Nanobody design against a Bacillales protein acetyllysine N-acetyltransferase

A helical leucine, touched by three side chains of the starting nanobody, marked the binding site on this protein acetyllysine N-acetyltransferase from Bacillales. All structures and binding effects described here were computed, and experiments might show otherwise.

Target sequence: MAIERLREWLLSSNNTVILTGAGMSTESGVPDFRSASGWWKQMDPRTVATTEALTDHYSLFHEFYKTRIENLEKVAPHEGHHILADWERRGLVSLIATQNVDGFHQLAGSQSVEELHGSIRSIRCHRCQQAAVMASFLNKASCAHCGGKLRPNVVLFGESLPQASWHRSMAAIKTAELVLVIGTSLEVYPVNQLPMMTTGKTVYINMDISQQTTPFDLTVRGKIKEVLQKLQI

Starting nanobody: QVQLVESGGGLVQPGGSLRLSCAASGFTFSSAYMNWYRQVPGQGLEWVTSINSDGNEYYADSVKGRFTVSRDNPKSTVSLQMNSLKPEDTGVYYCMAADLSIGFVRHWGQGTQVTVSS

Predicted structure:
């Protein structure tokens, strides 16, 4: 049984790294904005979550992120997030690298989290890069230092990933005995390259496994919360 | 200095009720994400319930319908009403705050014992 095999691997591994994506948070009620069913106002986020929209269509950019930030306050990490944090506390997990910007791993108590696409929960000025408070962004204020436009610290389409977080995640995966890939389609470069960098065992856990082409040592189909609960670790 | 102090634990018969309290100080309570966990001897921590800064409540499947979490921001307290208690609810209950104002710093209380036995 895949669940029994995964349980054995988790308990025997001395170094497990987890990679999560949007599917990790959909059971908490966070829309997957990369699928049309999760699109805000039926708009493709590739047209709104961009440096071009920030500079040329700021009111639309601002409304998109304000809505996402406000909606996050209405939802919370689910039991699966808390299970991963407990595994870390018990020494079973070394690092979570996540594509998610929602902060739910940290809210559930995980301490070793690399946010590969940044965080929606902190704000900076796009022009001068100085930190700004969330209230200023939500009120559509200009940067107090230079008058520039405020933005969340997410990686927009067209921007480079945070280099330190990327390198720490890559290094951790290269030396991992076990890598769990949870709730991501692995369609986004360069994050989709990470699982292949390990010499350890790889496991894919997702609701839909039919379109996944990367060779994993084990695949587990199911709702993420339910799969993690069934492991009973 | 940050402090979380749990109280209200004790011995209760199956089917009984207890109300736990967690008094917080030393951080911005109104913006904090508050949690209750429990630990059965020899096992890891089990998440029990959470309440976010807006007062939205979230429960583990094992306690839903029996436990109610609440917060009182003026008093900087979070409470856990536990009804229809079962022997499986026995454990040390910990309050945990995720302080969002300083980058997800987590603060833990020392715990309060709940024992459900006949």
């Amino acid at each position: 049984m895949a669940i029994e095999r995964l349980r054995e691997w988790l308990l025997s591994s001395n170094n497990t790294v987890i990679l999560t994506g949007a599917g990790m948070s959909t059971e908490s009620g966070v829309p997957d904005f990369r699928s049309a069913s999760g699109w805000w106002k039926q708009m493709d986020p590739r047209t709104v979550a961009t440096t071009e929209a920030l500079t040329d269509h700021y009111s639309l950019f601002h409304e998109f992120y304000k809505t996402r930030i406000e909606n996050l306050e209405k939802v919370a990490p689910h039991e699966g997030h808390h299970i991963l944090a407990d595994w870390e506390r018990r020494g079973l997990v070394s690092l979570i690298a996540t594509q998610n910007v929602d902060g739910f791993h940290q809210l559930a108590g995980s301490q070793s989290v690399e946010e590969l696409h940044g965080s929606i929960r902190s704000i900076r000025c796009h022009r001068c890069q100085q930190a700004a408070v969330m209230a200023s962004f939500l009120n559509k204020a200009s940067c107090a230092h230079c008058g520039g436009k405020l933005r969340p610290n997410v990686v927009l389409f067209g921007e480079s990933l945070p280099q330190a977080s990327w390198h720490r995640s890559m290094a951790a995966i290269k030396t991992a005995e076990l890598v769990l890939v949870i709730g991501t389609s692995l369609e986004v470069y360069p994050v989709n390259q990470l699982p292949m960098m390990t010499t350890g065992k790889t496991v894919y856990i997702n609701m839909d496994i039919s379109q996944q082409t990367t060779p994993f040592d084990l695949t587990v189909r199911g709702k993420i919360k339910e799969v993690l609960q069934k492991l009973q670790i | 200095q940050v402090q979380l102090v749990e109280s209200g634990g004790g011995l209760v018969q199956p089917g009984g009720s207890l109300r736990l309290s967690c008094a917080a100080s030393g951080f911005t309570f109104s913006s904090a994400y508050m949690n209750w966990y429990r630990q059965v001897p020899g096992q890891g921590l089990e998440w029990v319930t959470s309440i976010n800064s807006d007062g939205n409540e979230y429960y583990a499947d094992s306690v839903k319908g029996r436990f109610t979490v609440s917060r009182d921001n003026p008093k900087s307290t979070v409470s856990l009403q536990m009804n229809s208690l079962k022997p499986e609810d026995t454990g040390v209950y910990y309050c945990m705050a995720a302080d969002l104002s300083i980058g997800f710093v987590r603060h833990w209380g020392q715990g309060t014992q709940v024992t459900v036995s006949s």

Residues are numbered sequentially along each chain, not by an antibody scheme. The leucine, target L107, met binder Y33 in CDR1 and L100 and F104 in CDR3. CDR2 lay along target E73 to A76, while binder framework residues Y37 and W47 hydrogen-bonded to target H82. This design served as the first lead.

1. N52D in CDR2 was predicted to weaken binding. Binder N52 had hydrogen-bonded to the backbone of target E73, whereas the aspartate candidate could not be placed reliably. Aspartate lacks the amide's hydrogen-bond donor and adds negative charge beside a glutamate, either of which may have hurt.

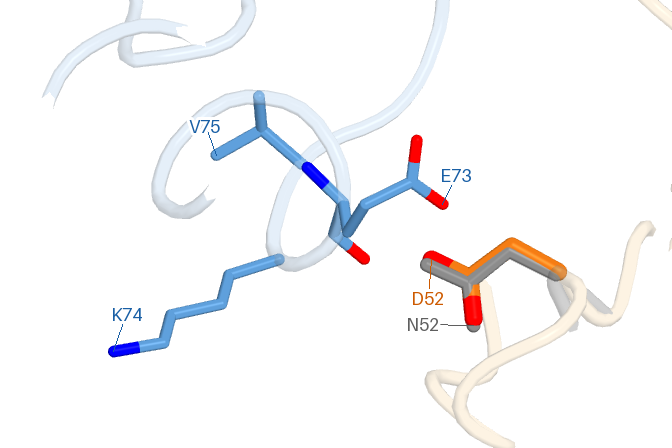
N52D laid onto the earlier pose near target E73, K74 and V75, with the old side chain gray, the new one orange and target residues blue. Here and below, any dashes link polar atoms that lie close in one sampled model; the text counts only contacts that most of the models share.

2. L100K in CDR3 was predicted to destabilize the complex. Binder L100 had rested against target L107, and with lysine no dependable binding arrangement emerged. A charged side chain was probably a poor partner for this nonpolar spot.

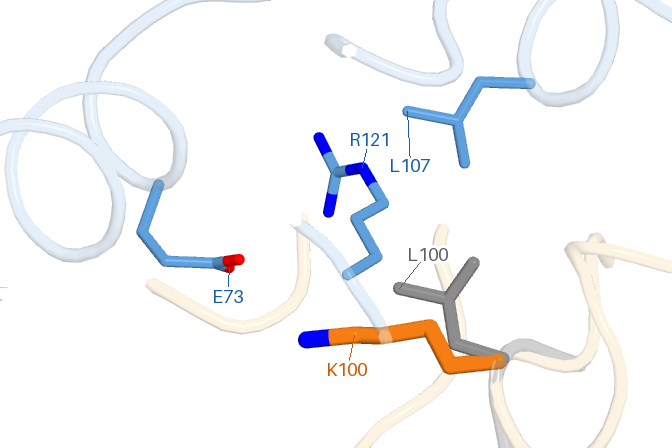
L100K laid onto the earlier pose, with target E73, L107 and R121.

3. Y58F in CDR2 was predicted to strengthen binding greatly and became the current lead. The tyrosine had hydrogen-bonded to the backbone of target K74 and V75 and touched V75 and A76. Phenylalanine gave up those bonds and lay against all three residues. Binder Y37 and W108 gained packing with target H82 and R89, respectively, while binder Y33 left target A76. Perhaps the hydroxyl's bonds had not repaid the cost of removing it from water.

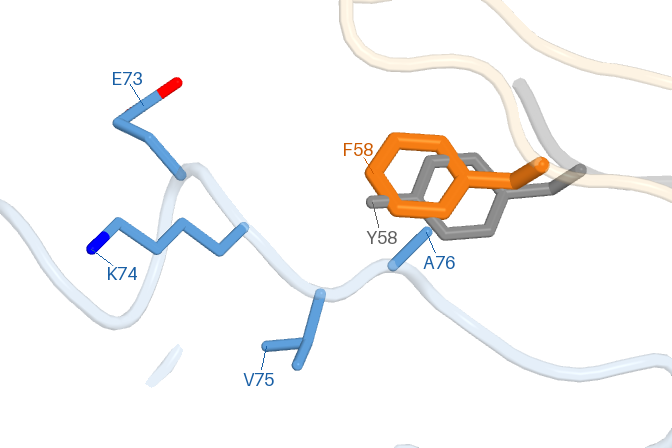
Y58F beside target E73, K74, V75 and A76.

4. F58Y+F104R was predicted to bind far more weakly. Binder F58 had covered target K74 to A76, and F104 in CDR3 had met target Q106, L107 and G109, but this candidate had no reliable placement. Restoring tyrosine presumably undid the previous gain. Since the starting design had docked with Y58, the arginine probably did further harm.

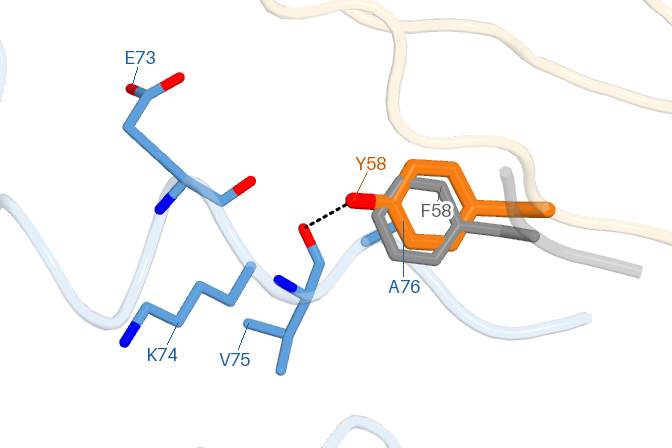
F58Y beside target E73, K74, V75 and A76.

5. F58M was predicted to destabilize the complex severely. The binder shifted, and methionine met target H78 and E79 instead of K74 to A76. Some new contacts formed, but binder Y37 lost its hold on target H82, and the backbone of binder L45 bonded to target R89 instead of D86. A flexible chain apparently could not position the binder as the flat ring had.

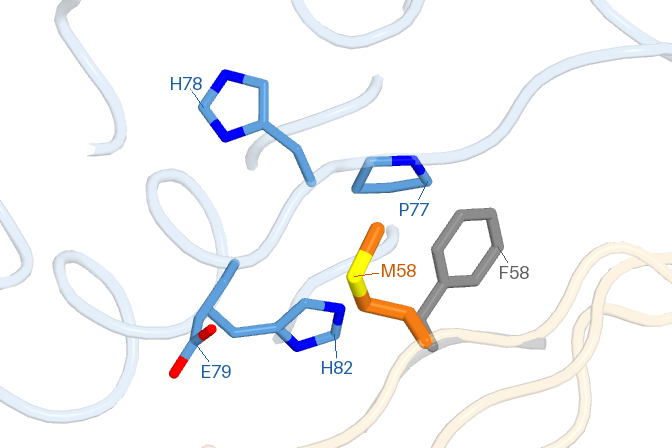
F58M with the old binder laid onto the new pose, near target P77, H78, E79 and H82.

6. R106K in CDR3 left predicted binding about the same and was not kept. Arginine had hydrogen-bonded to the backbone of target G109 and S110 and touched G109 and Q111. Lysine bonded to the backbone of target Q106 and S110 and touched Q106 and G109. Either long, positive donor seemed to suit these carbonyls.

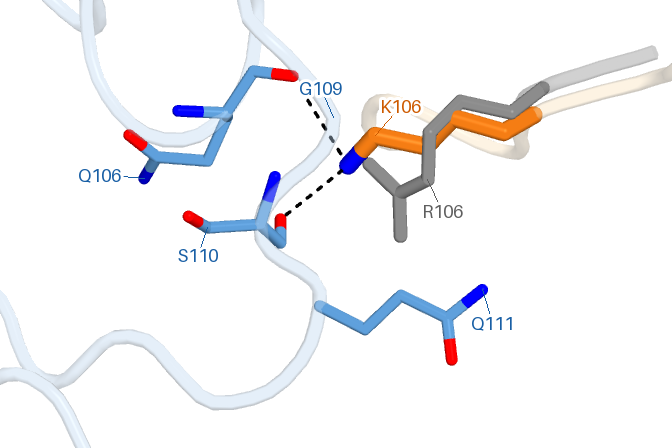
R106K beside target Q106, G109, S110 and Q111.

7. S50Y in CDR2 was predicted to bind much worse. Serine had only grazed target H82, while tyrosine bonded to the backbone of target V75 and contacted A76, P77 and L107. Binder Y33 also gained a hydrogen bond to target E73. However, binder Y37, W47 and W108 lost packing with target H82, E79 and R89, respectively, suggesting that the added bulk unseated the framework.

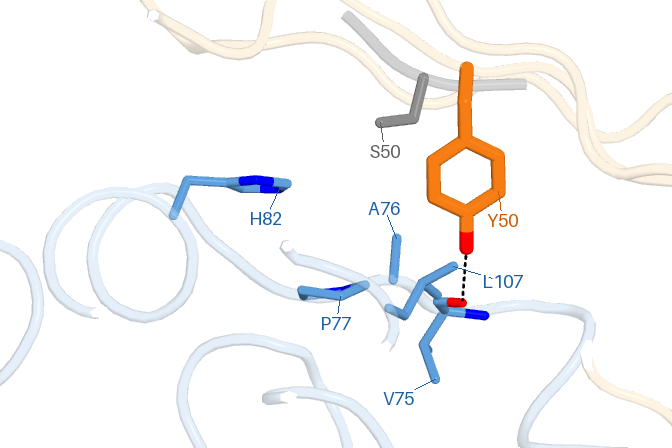
S50Y among target V75, A76, P77, H82 and L107.

8. With N56T in CDR2, the nanobody was predicted to bind more weakly. Asparagine had hydrogen-bonded to the backbone of target E73, whereas threonine only brushed E73 and K74. The shorter, branched side chain probably could not reach the same carbonyl.

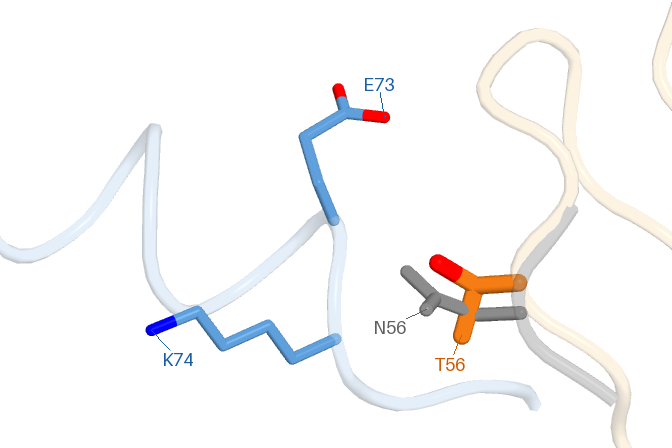
N56T beside target E73 and K74.

9. S50N was predicted to weaken binding. A faint contact with target H82 gave way to an equally faint one with A76, and binder Y33 again bonded to target E73. These contacts did not explain the loss.

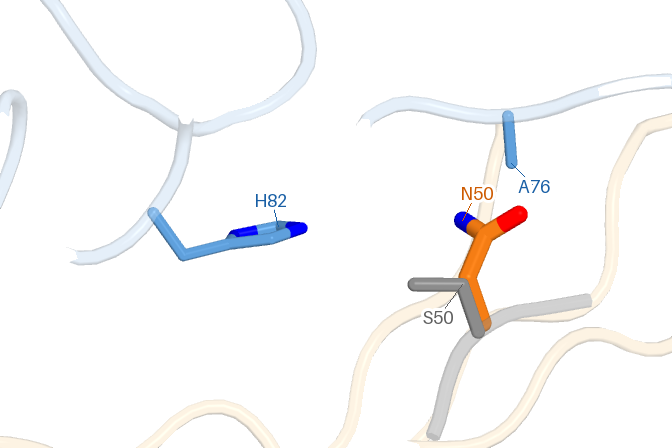
S50N beside target A76 and H82.

10. N52E was predicted to weaken binding sharply. In place of a complex with binder N52 bonded to the backbone of target E73, there was no trustworthy pose. Both acidic substitutions had now fared poorly, supporting the inference that this position needed a donor without negative charge.

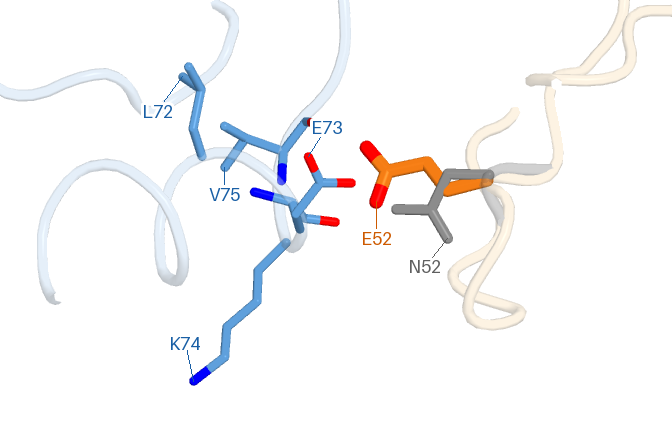
N52E laid onto the earlier pose, with target L72, E73, K74 and V75.

11. N35S+S50F, in CDR1 and CDR2, was predicted to destabilize the complex greatly. Binder position 35 lost its light contact with target H82 and L107, and position 50 went from grazing H82 to lying against target A76 and L107. Binder Y33 bonded to target E73, but binder W108 left target R89. Crowding at position 50 was plausible, although neither substitution was tested alone.

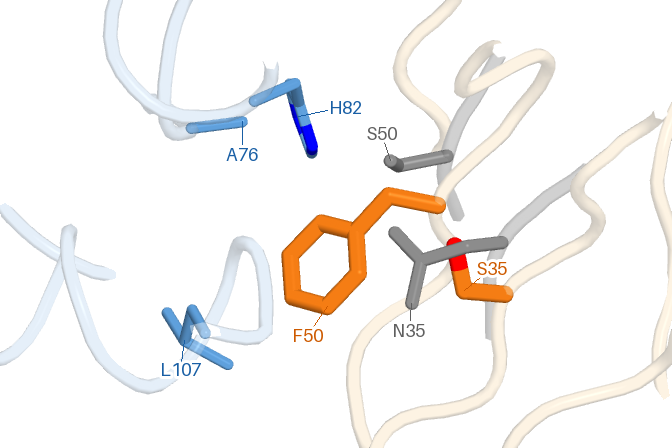
N35S+S50F near target A76, H82 and L107.

12. Y33E in CDR1 was predicted to bind far worse. The tyrosine had leaned on target L107, and the glutamate candidate found no convincing placement. Exchanging an aromatic ring for a carboxylate probably removed useful nonpolar cover from the leucine.

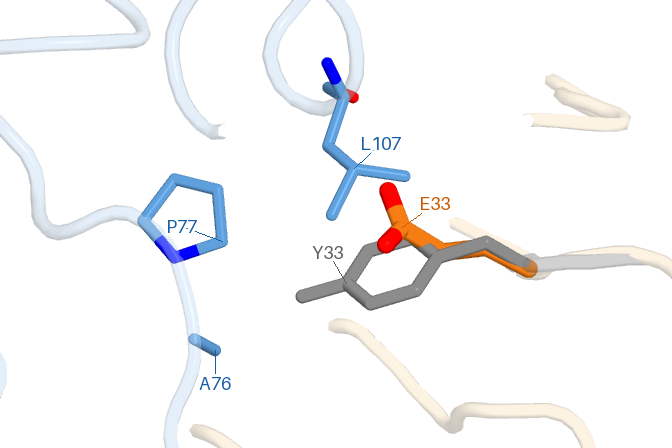
Y33E laid onto the earlier pose, with target A76, P77 and L107.

13. S50I was predicted to bind much more weakly. Isoleucine skimmed target A76 instead of H82. Binder Y33 gained hydrogen bonds to target E73 and R121, and binder F104 reached R121, but binder Y37 lost packing with target H82. Every replacement for S50 so far had been larger and had fared worse, which suggested limited room.

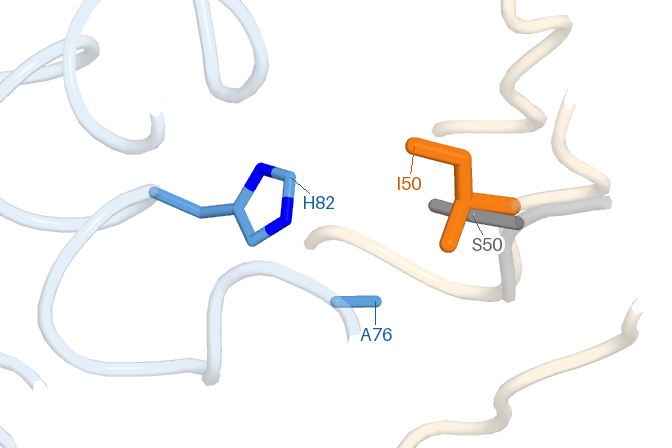
S50I beside target A76 and H82.

14. L100P was predicted to stabilize the complex and joined Y58F in the current lead. Proline kept the leucine's contact with target L107, and binder F104 gained packing against target R121. Because proline restricts the backbone, it may have held CDR3 in a favorable shape while, unlike lysine, keeping the contact nonpolar.

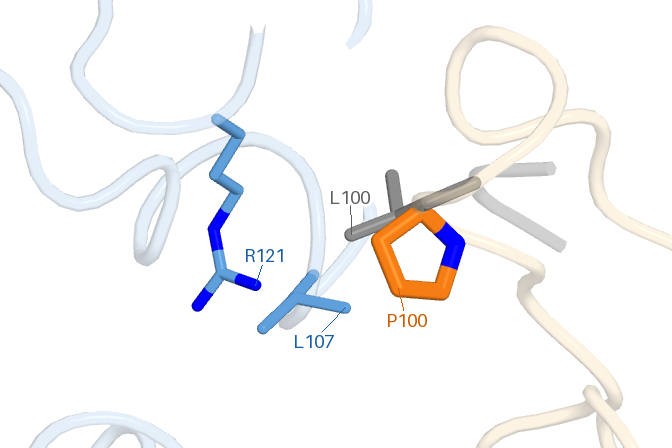
L100P beside target L107 and R121.

15. F58L was predicted to weaken binding greatly. Leucine kept target A76 and reached H78 but lost K74 and V75. Binder A60 also left target E79, and new contacts from binder Y33, N52 and S53 did not compensate. As with methionine, hydrophobicity without the ring's shape seemed insufficient.

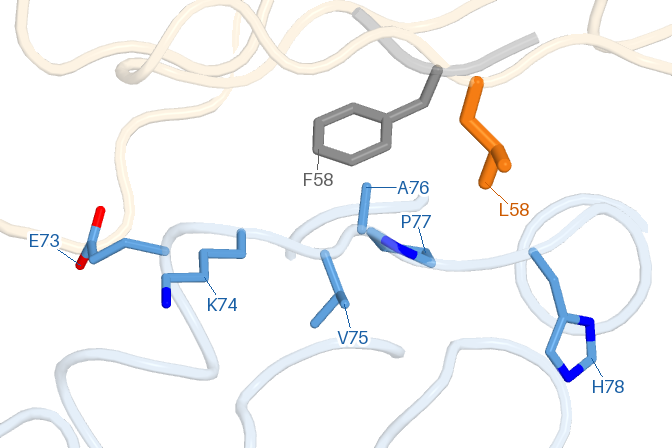
F58L along target E73 to H78.

16. Y33K was predicted to destabilize the complex severely. With the ring that had touched target L107 gone, the binder could not be positioned with confidence. Both charges had now fared badly here, so the likely problem was losing the ring or placing any charge against the leucine.

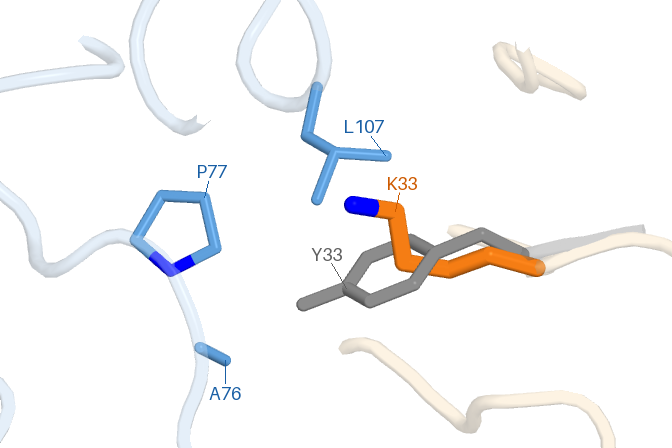
Y33K laid onto the earlier pose, with target A76, P77 and L107.

17. D54L+A98V was predicted to bind far more tightly and became the current lead. In CDR2, D54 had held a negative charge near target E73, whereas leucine packed against that residue. In CDR3, A98 had scarcely reached target L107, whereas valine settled against it. Relief of repulsion and fuller nonpolar packing were both plausible causes, but their shares could not be separated.

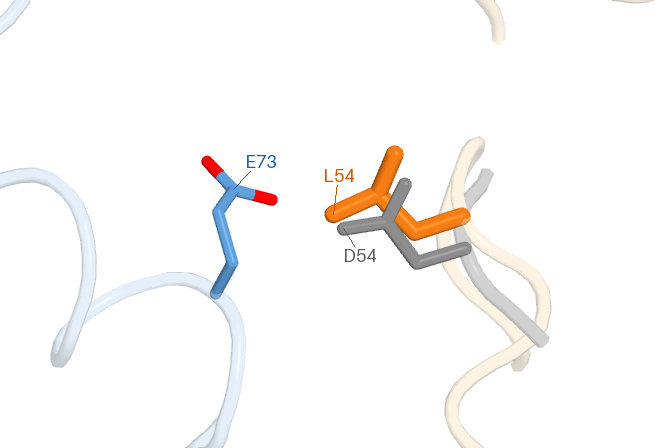
D54L beside target E73.

The best design overall carried D54L+Y58F+A98V+L100P and was predicted to bind far better than the starting nanobody, with a confidently modelled interface.

Final nanobody: QVQLVESGGGLVQPGGSLRLSCAASGFTFSSAYMNWYRQVPGQGLEWVTSINSLGNEFYADSVKGRFTVSRDNPKSTVSLQMNSLKPEDTGVYYCMAVDPSIGFVRHWGQGTQVTVSS

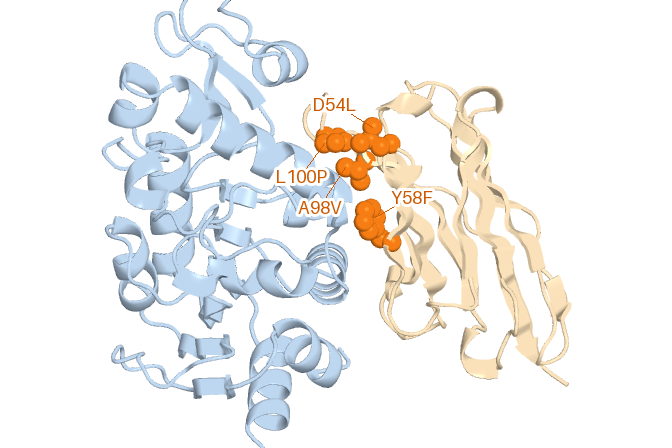
The final complex, with the target pale blue, the binder pale orange and the side chains of D54L+Y58F+A98V+L100P as orange spheres.

The predictions favored a nonpolar cluster around target L107, built from binder Y33, V98, P100 and F104. Along target K74 to A76, they favored phenylalanine at binder position 58 over tyrosine, methionine or leucine. Near target E73, they favored neutral residues, with binder N52 and N56 bonding to the backbone and L54, tested only together with V98, packing alongside. Either arginine or lysine served at binder position 106.

The framework also carried the modelled interface, through binder Y37 and W47 on target H82 and binder L45 on target D86 and R89. The changes to avoid, by these predictions, were acidic residues near target E73, charges in the cluster around target L107, and side chains larger than serine at binder position 50, where new local contacts often came at the framework's expense.